Scientist: A histidine on one of the target's helices lies against both of the binder's first two helices. The target is a PARP-type domain-containing protein from Myxococcota, and the binder is a 64-residue minibinder.

Target sequence: MAHIIEEAKSGRAGCRTCRKPIAKGELRFGEEAENQFAEGGETSYRWHHMACAATSKSAELRATINAHTGPSIPAELMADLERLMAEADAKKPPPFPHADKAPSGRAKCQGCGETIAKGELRVVIERDIERGMTVTKGAGYLHPKCAAAYVEEHGGTHAALTEGLHANTRGLTDQELDLLFSEV

Starting binder: GMTPYEETLAFYRQNPDLSPEKRALMRAFMRAYARGEPTAEYERQLFAIPAYREFVERVRREAQ

This is the structural model for those sequences.
């Protein structure tokens, strides 16, 4: 990856997200163009306002910020970027495994077979679903206390489960997170 | 031996009565570690907690 953050050298470049100019001297996110390896090797960038990149390219911007060694990002801007990236990430389905609160009382725990009550914490994993001669991917649900044993019986580890839950879980309060990680 | 993530999770579970601030710090460290994000400042703050430092030092010593 060769994406960059730099101060805009002119006021003429347009933001690929909003299509408006990026002001001279403003920090901008440069997304490396896919076809820059034409013979001769000239690198080109698709430019975005930092706030626009936080919304439209959140994963790429986050990685670039973490690796960034150039001009300092002002603290006020950094706070805005964190908020915008978090908002953008919230619109995506979380990766498996993650935890949430059961929205209904219909799902059953893959481990114990008992219903997970509405509002209870649950662990959500990817599982294979057999449909005739095919296997498709879908969600499986587990009580936190059942999750480690189930995962270990199905080729995973407790460590991988808990790391995934920390990485992927969103939308829970501190108290709910504390309960989750006390039980799993 | 245990990874820094595993050390912290074990301590977290063994010490449920720590202040909410310290427990939140441990969760923030574990989240950053799981995401491959910078962890050095969290580690500095965690090692300032004497019980955590003593636990981690013991676990690492016993793994020798």
């Amino acid at each position: 990856m060769a994406h960059i953050i730099e101060e805009a050298k002119s006021g003429r470049a347009g933001c690929r997200t909003c299509r408006k100019p990026i002001a001279k001297g403003e920090l901008r996110f440069g997304e490396e163009a896919e076809n820059q390896f034409a013979e001769g090797g000239e690198t080109s960038y698709r430019w975005h306002h930092m706030a626009c990149a936080a919304t439209s390219k959140s994963a790429e911007l986050r990685a670039t910020i973490n690796a960034h060694t150039g001009p300092s990002i002002p603290a006020e801007l950094m706070a805005d970027l964190e908020r915008l990236m978090a908002e953008a990430d919230a619109k995506k389905p979380p990766p498996f495994p993650h935890a949430d609160k059961a929205p209904s009382g219909r799902a059953k725990c893959q481990g114990c077979g008992e219903t997970i009550a509405k509002g209870e914490l649950r662990v959500v994993i990817e599982r294979d679903i057999e449909r005739g001669m095919t296997v498709t991917k879908g969600a499986g649900y587990l009580h936190p206390k059942c999750a480690a044993a189930y995962v270990e019986e199905h080729g995973g580890t407790h460590a991988a489960l808990t790391e995934g839950l920390h990485a992927n879980t969103r939308g829970l309060t501190d108290q709910e997170l504390d309960l989750l990680f006390s039980e799993v | 031996g245990m990874t820094p993530y595993e050390e912290t999770l074990a301590f977290y579970r063994q010490n449920p009565d720590l202040s909410p601030e310290k427990r939140a710090l441990m969760r923030a460290f574990m989240r950053a570690y799981a995401r491959g994000e910078p962890t050095a400042e969290y580690e500095r703050q965690l090692f300032a907690i004497p019980a955590y430092r003593e636990f981690v030092e013991r676990v690492r010593r016993e793994a020798q």

Colleague: That histidine is H166. Near it on the target are T162, E163 and A167, while a second helix presents D174, L177, D178 and F181. However plausible they sound, all the structures and binding effects here are computed, not measured.

Scientist: Is the binder mutant R13K worse at binding the target than the starting design?

Colleague: No, it is predicted to be better. In the binder's first helix, R13 hydrogen-bonds to the target's H158 and to the backbone of F181 and V184. Lysine keeps the positive charge but only the V184 bond, so the contacts don't explain the gain. This mutant becomes the parent, the best design so far, on which the next change is made.

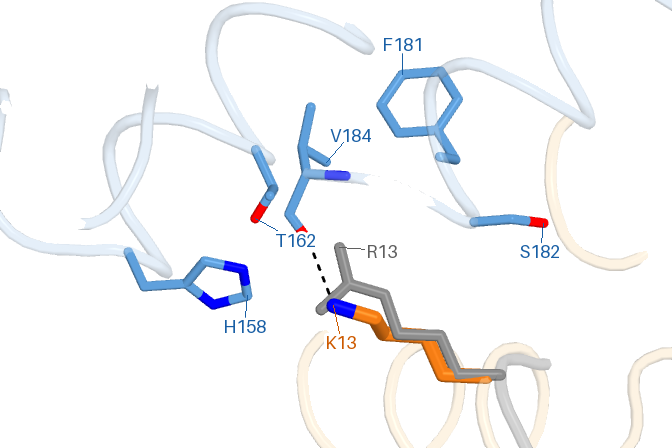
R13K near target H158, T162, F181, S182 and V184, with the old side chain gray, the new one orange and target residues blue. Each close-up shows one of several predicted models, with close polar atoms joined by dashes; the text follows the consensus of the predictions, so the two can differ.

Scientist: Does Y5F reduce binding?

Colleague: No, it increases predicted binding. Y5, also in the first helix, rests against the target's T162, E163 and H166 and hydrogen-bonds to them. Phenylalanine lacks the hydroxyl and loses those bonds, but keeps the ring contacts. Elsewhere, binder R27 settles against target D174, while binder Y12 leaves target F181. Perhaps the hydroxyl's bonds don't repay the cost of taking it out of water. Y5F joins the parent.

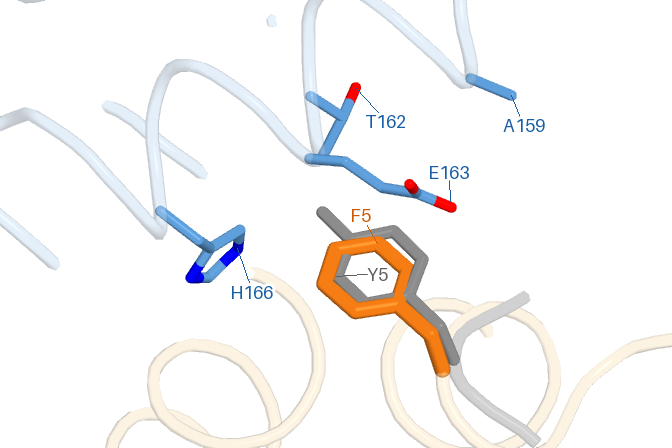
Y5F beside target A159, T162, E163 and H166.

Scientist: Which way does binding move with R23G?

Colleague: Sharply downward, in the prediction. From the second helix, R23 lies against the target's D178 and forms a salt bridge with it. Glycine makes no lasting contact and may also loosen the helix. The parent keeps R23.

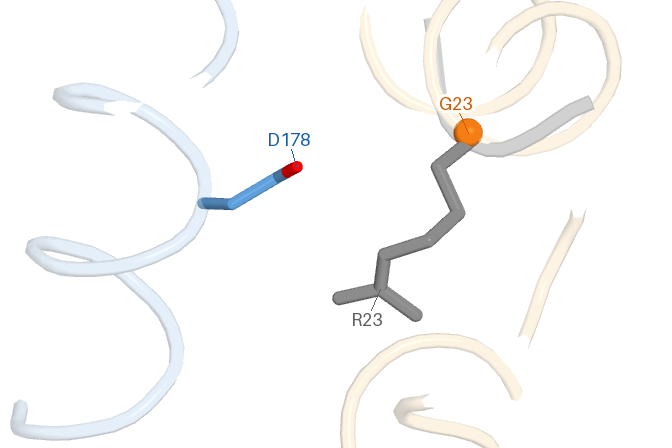
R23G with target D178.

Scientist: Is A34G worse at binding than the parent?

Colleague: Yes, it is predicted to be far worse. The methyl group of A34, in the second helix, nestles against the target's E163 and A167, which glycine hardly reaches. Binder Y33 picks up contact with E163, but binder R31 loses its hydrogen bond to the target backbone at H166. That small methyl probably helps seat the helix.

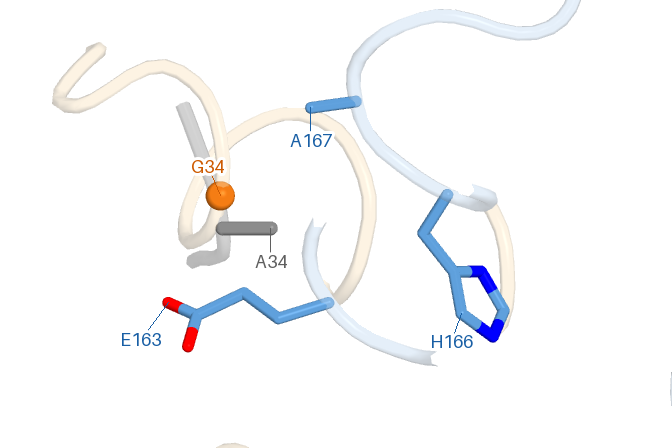
A34G facing target E163, H166 and A167.

Scientist: Does A34L reduce binding?

Colleague: Yes, predicted binding falls greatly. No reliable arrangement of the complex emerges, so I can't describe leucine's contacts. Taken with glycine, it suggests that the space by the target's E163 and A167 suits a methyl but not a large branched side chain. A34 stays.

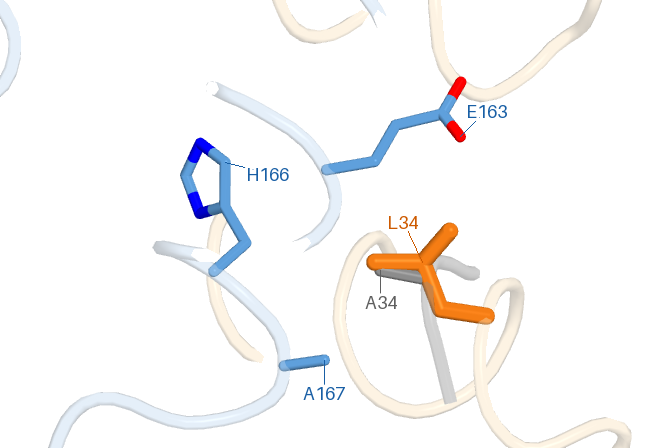
A34L with target E163, H166 and A167.

Scientist: For R31Y, what is the direction of any shift in binding?

Colleague: Downward: computed binding deteriorates severely. In the parent, R31 reaches from the second helix to hydrogen-bond with the target backbone at H166 and T169. The mutant's placement is too uncertain to interpret, but a stiff ring presumably can't replace arginine's long, flexible hydrogen-bond donor. The change is dropped.

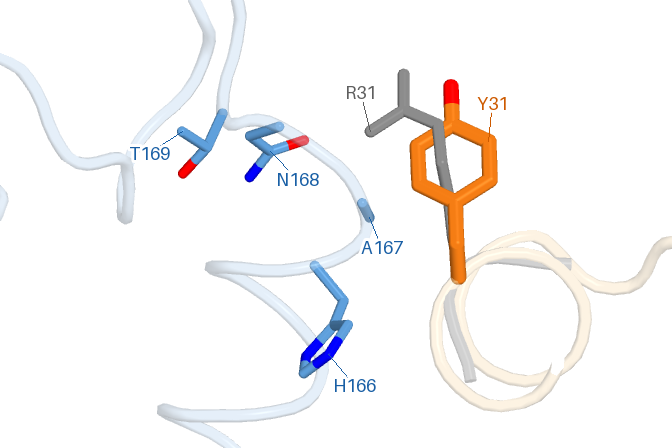
R31Y near target H166, A167, N168 and T169.

Scientist: Is R23Y a poorer binder than the parent?

Colleague: Yes, much poorer, as modelled. Tyrosine only grazes the target's D178 and can't form arginine's salt bridge. Binder R31 also loses its bonds to the target backbone at H166 and T169. Since both a tiny and a bulky neutral residue fare badly, the positive charge probably matters. R23 remains.

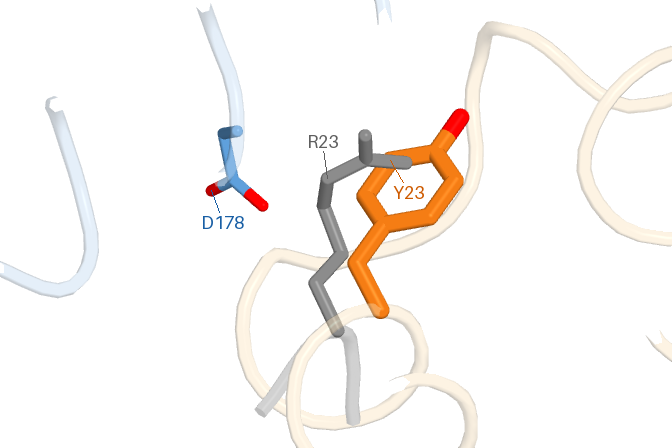
R23Y beside target D178.

Scientist: Does L9D weaken binding?

Colleague: No, it is predicted to strengthen it. L9, in the first helix, leans on the target's T162, while aspartate scarcely meets it. Elsewhere, binder Y12 regains target F181, binder R23 adds a hydrogen bond to target S182, and binder R27 trades packing against target D174 for H166. The benefit may come from this resettling more than from any contact of aspartate itself. The parent is now R13K+Y5F+L9D.

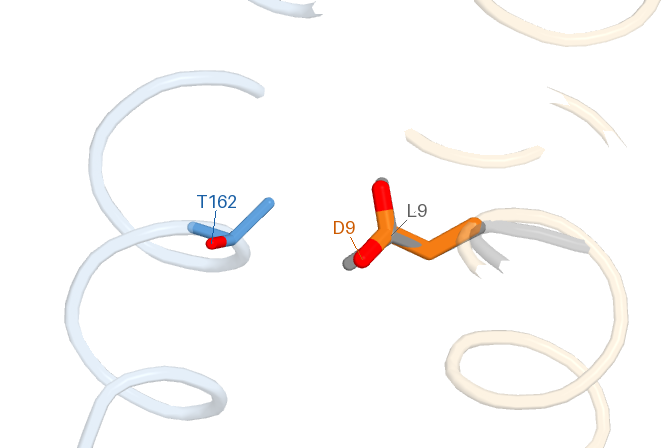
L9D near target T162, with the old binder laid onto the new pose.

Scientist: Which way does binding go with F5Y?

Colleague: Steeply downward, by prediction. The restored tyrosine hydrogen-bonds to the target's T162 and the backbone of E163, but gives up phenylalanine's packing against T162. Binder R23 loses its bond to target S182, though binder R27 gains contact with target F181. Again the hydroxyl seems to cost more than it earns, and F5 stays.

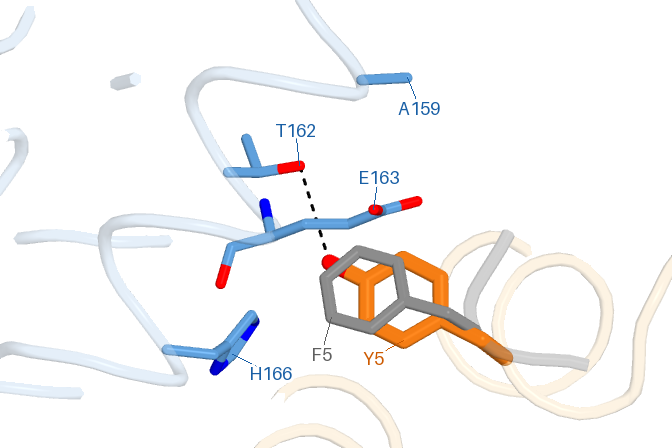
F5Y among target A159, T162, E163 and H166.

Scientist: Is E37L worse at binding than the parent?

Colleague: No, the two are predicted to be about equivalent. E37 sits in a binder loop and only brushes the target's R62 and N66, and leucine has no persistent contact. The negative charge seems to contribute little, so the parent is unchanged.

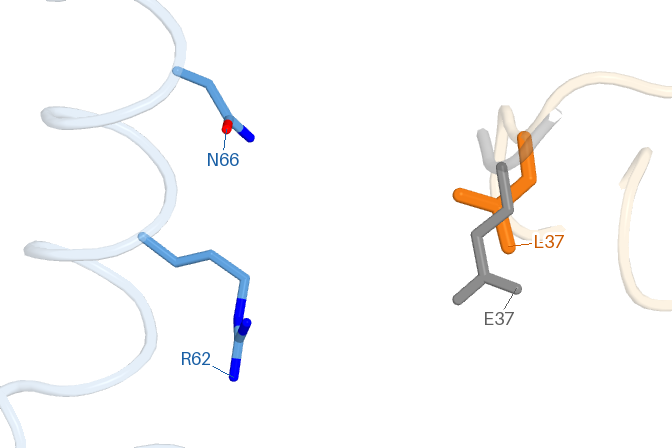
E37L with target R62 and N66.

Scientist: Does E37Q reduce binding?

Colleague: No, predicted binding holds. Glutamine keeps roughly glutamate's shape without its charge, and the faint contact with the target's R62 and N66 lapses. That again suggests a tolerant position at the rim. The parent keeps E37.

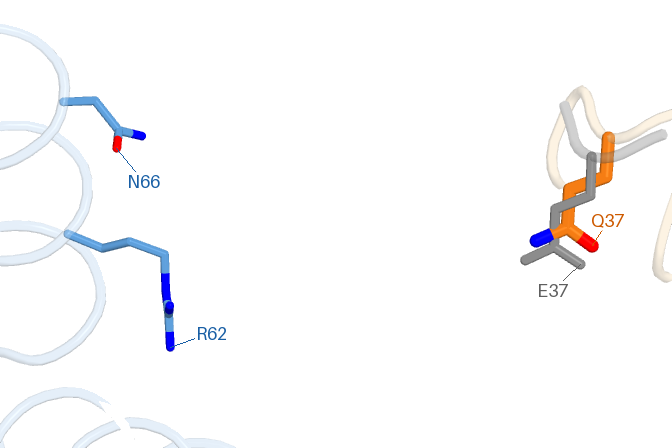
E37Q near target R62 and N66.

Scientist: And the direction, if any, for F5K?

Colleague: Downward: modelled binding deteriorates. Of the target's T162, E163 and H166, lysine lies against only E163. Binder K13 and R23 lose their bonds to target V184 and S182, respectively, and binder R27 shifts from target H166 to F181. A flexible charged chain apparently covers this patch less well than phenylalanine's flat ring, even beside an acidic residue. The change isn't kept.

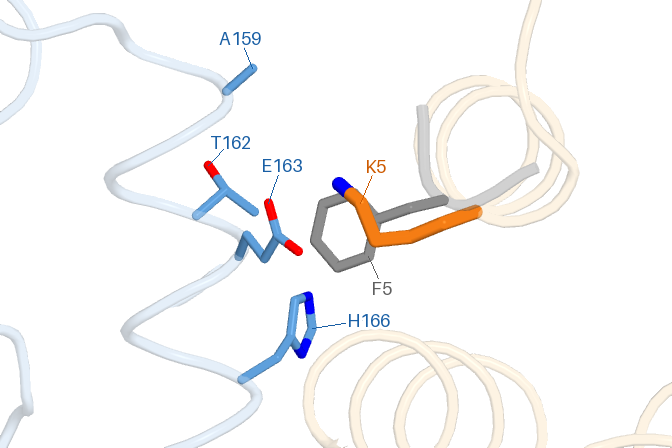
F5K beside target A159, T162, E163 and H166.

Scientist: Does F5H bind worse than the parent?

Colleague: No, it is expected to bind about equally. Histidine keeps the packing against the target's T162 and E163, though not H166, and binder K13 gains a hydrogen bond to the target backbone at F181. A compact ring seems sufficient, even a polar one. With no clear gain, F5 remains.

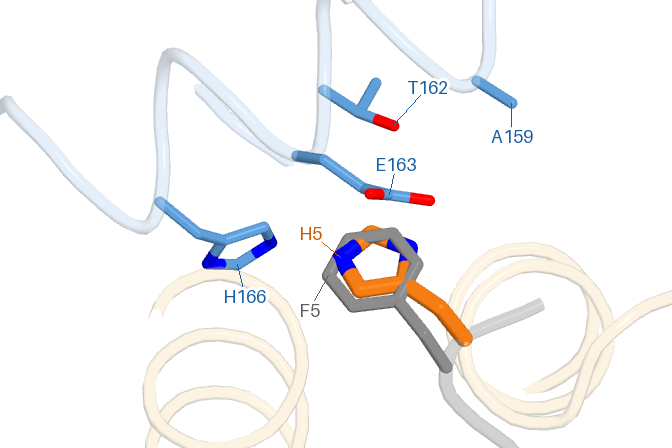
F5H facing target A159, T162, E163 and H166.

Scientist: Does P38T lower binding?

Colleague: No, computed binding stays about level. This loop proline only skims the target's N66, and threonine makes no stable contact, so there seems little to lose. The parent keeps P38.

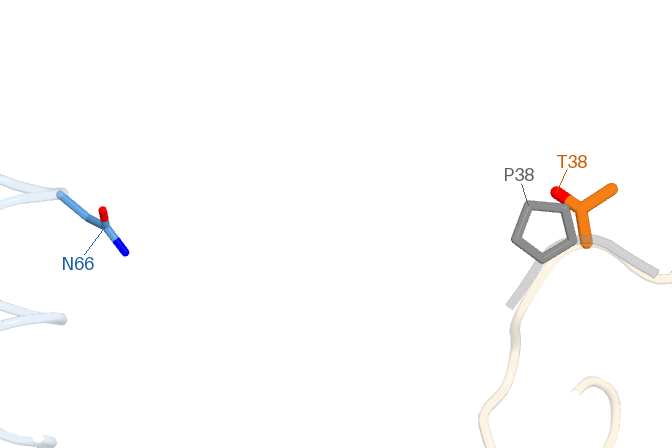
P38T with target N66.

Scientist: Does Q45R move binding in either direction?

Colleague: No real shift is predicted. Position 45 is in the binder's third helix, where neither glutamine nor arginine steadily engages the target, so the added charge has no evident partner. The change is left out.

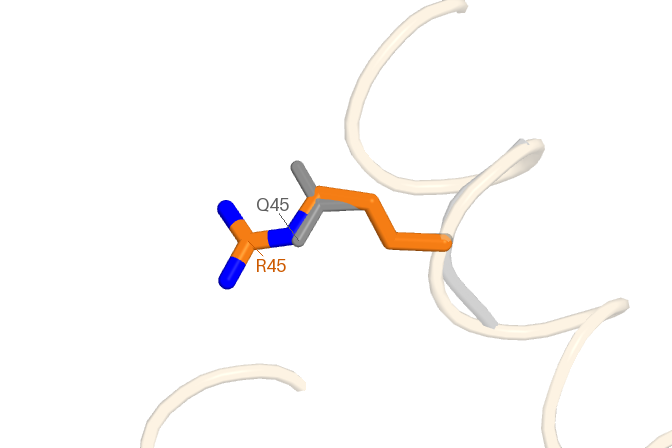
Q45R, with no target residue close enough to be drawn.

Scientist: Which design ranks best overall?

Colleague: R13K+Y5F+L9D, which is predicted to bind far better than the start, with a confidently modelled interface.

Its sequence is: GMTPFEETDAFYKQNPDLSPEKRALMRAFMRAYARGEPTAEYERQLFAIPAYREFVERVRREAQ

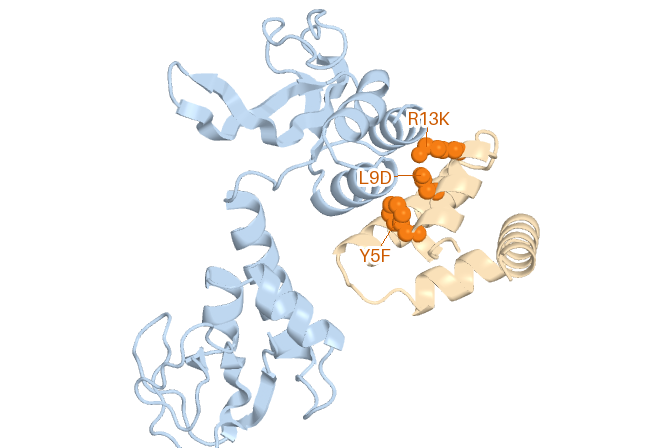
The whole final complex, with the target pale blue, the binder pale orange and side chains that differ from the start as orange spheres.

Scientist: So what does this target want from a binder?

Colleague: The predictions favor arginines facing its acidic helix, with binder R23 pairing with target D178, and binder R27 with D174 and D178. They also favor a compact ring at binder position 5, phenylalanine or histidine, against target T162 and E163, and alanine at 34 against target E163 and A167. In the binder, lysine is preferred to arginine at 13, and aspartate to leucine at 9. Arginine beats tyrosine at 31, though its bonds to the target backbone aren't among the final design's steady contacts.

Binder Y12 meets target D178 and F181, binder M30 meets target H166, and binder R35 meets target A167, but no mutant tests these or R27. Binder positions 37, 38 and 45 tolerate the changes tried. The predictions argue against tyrosine or lysine at 5, glycine or leucine at 34, and giving up the arginine at 23.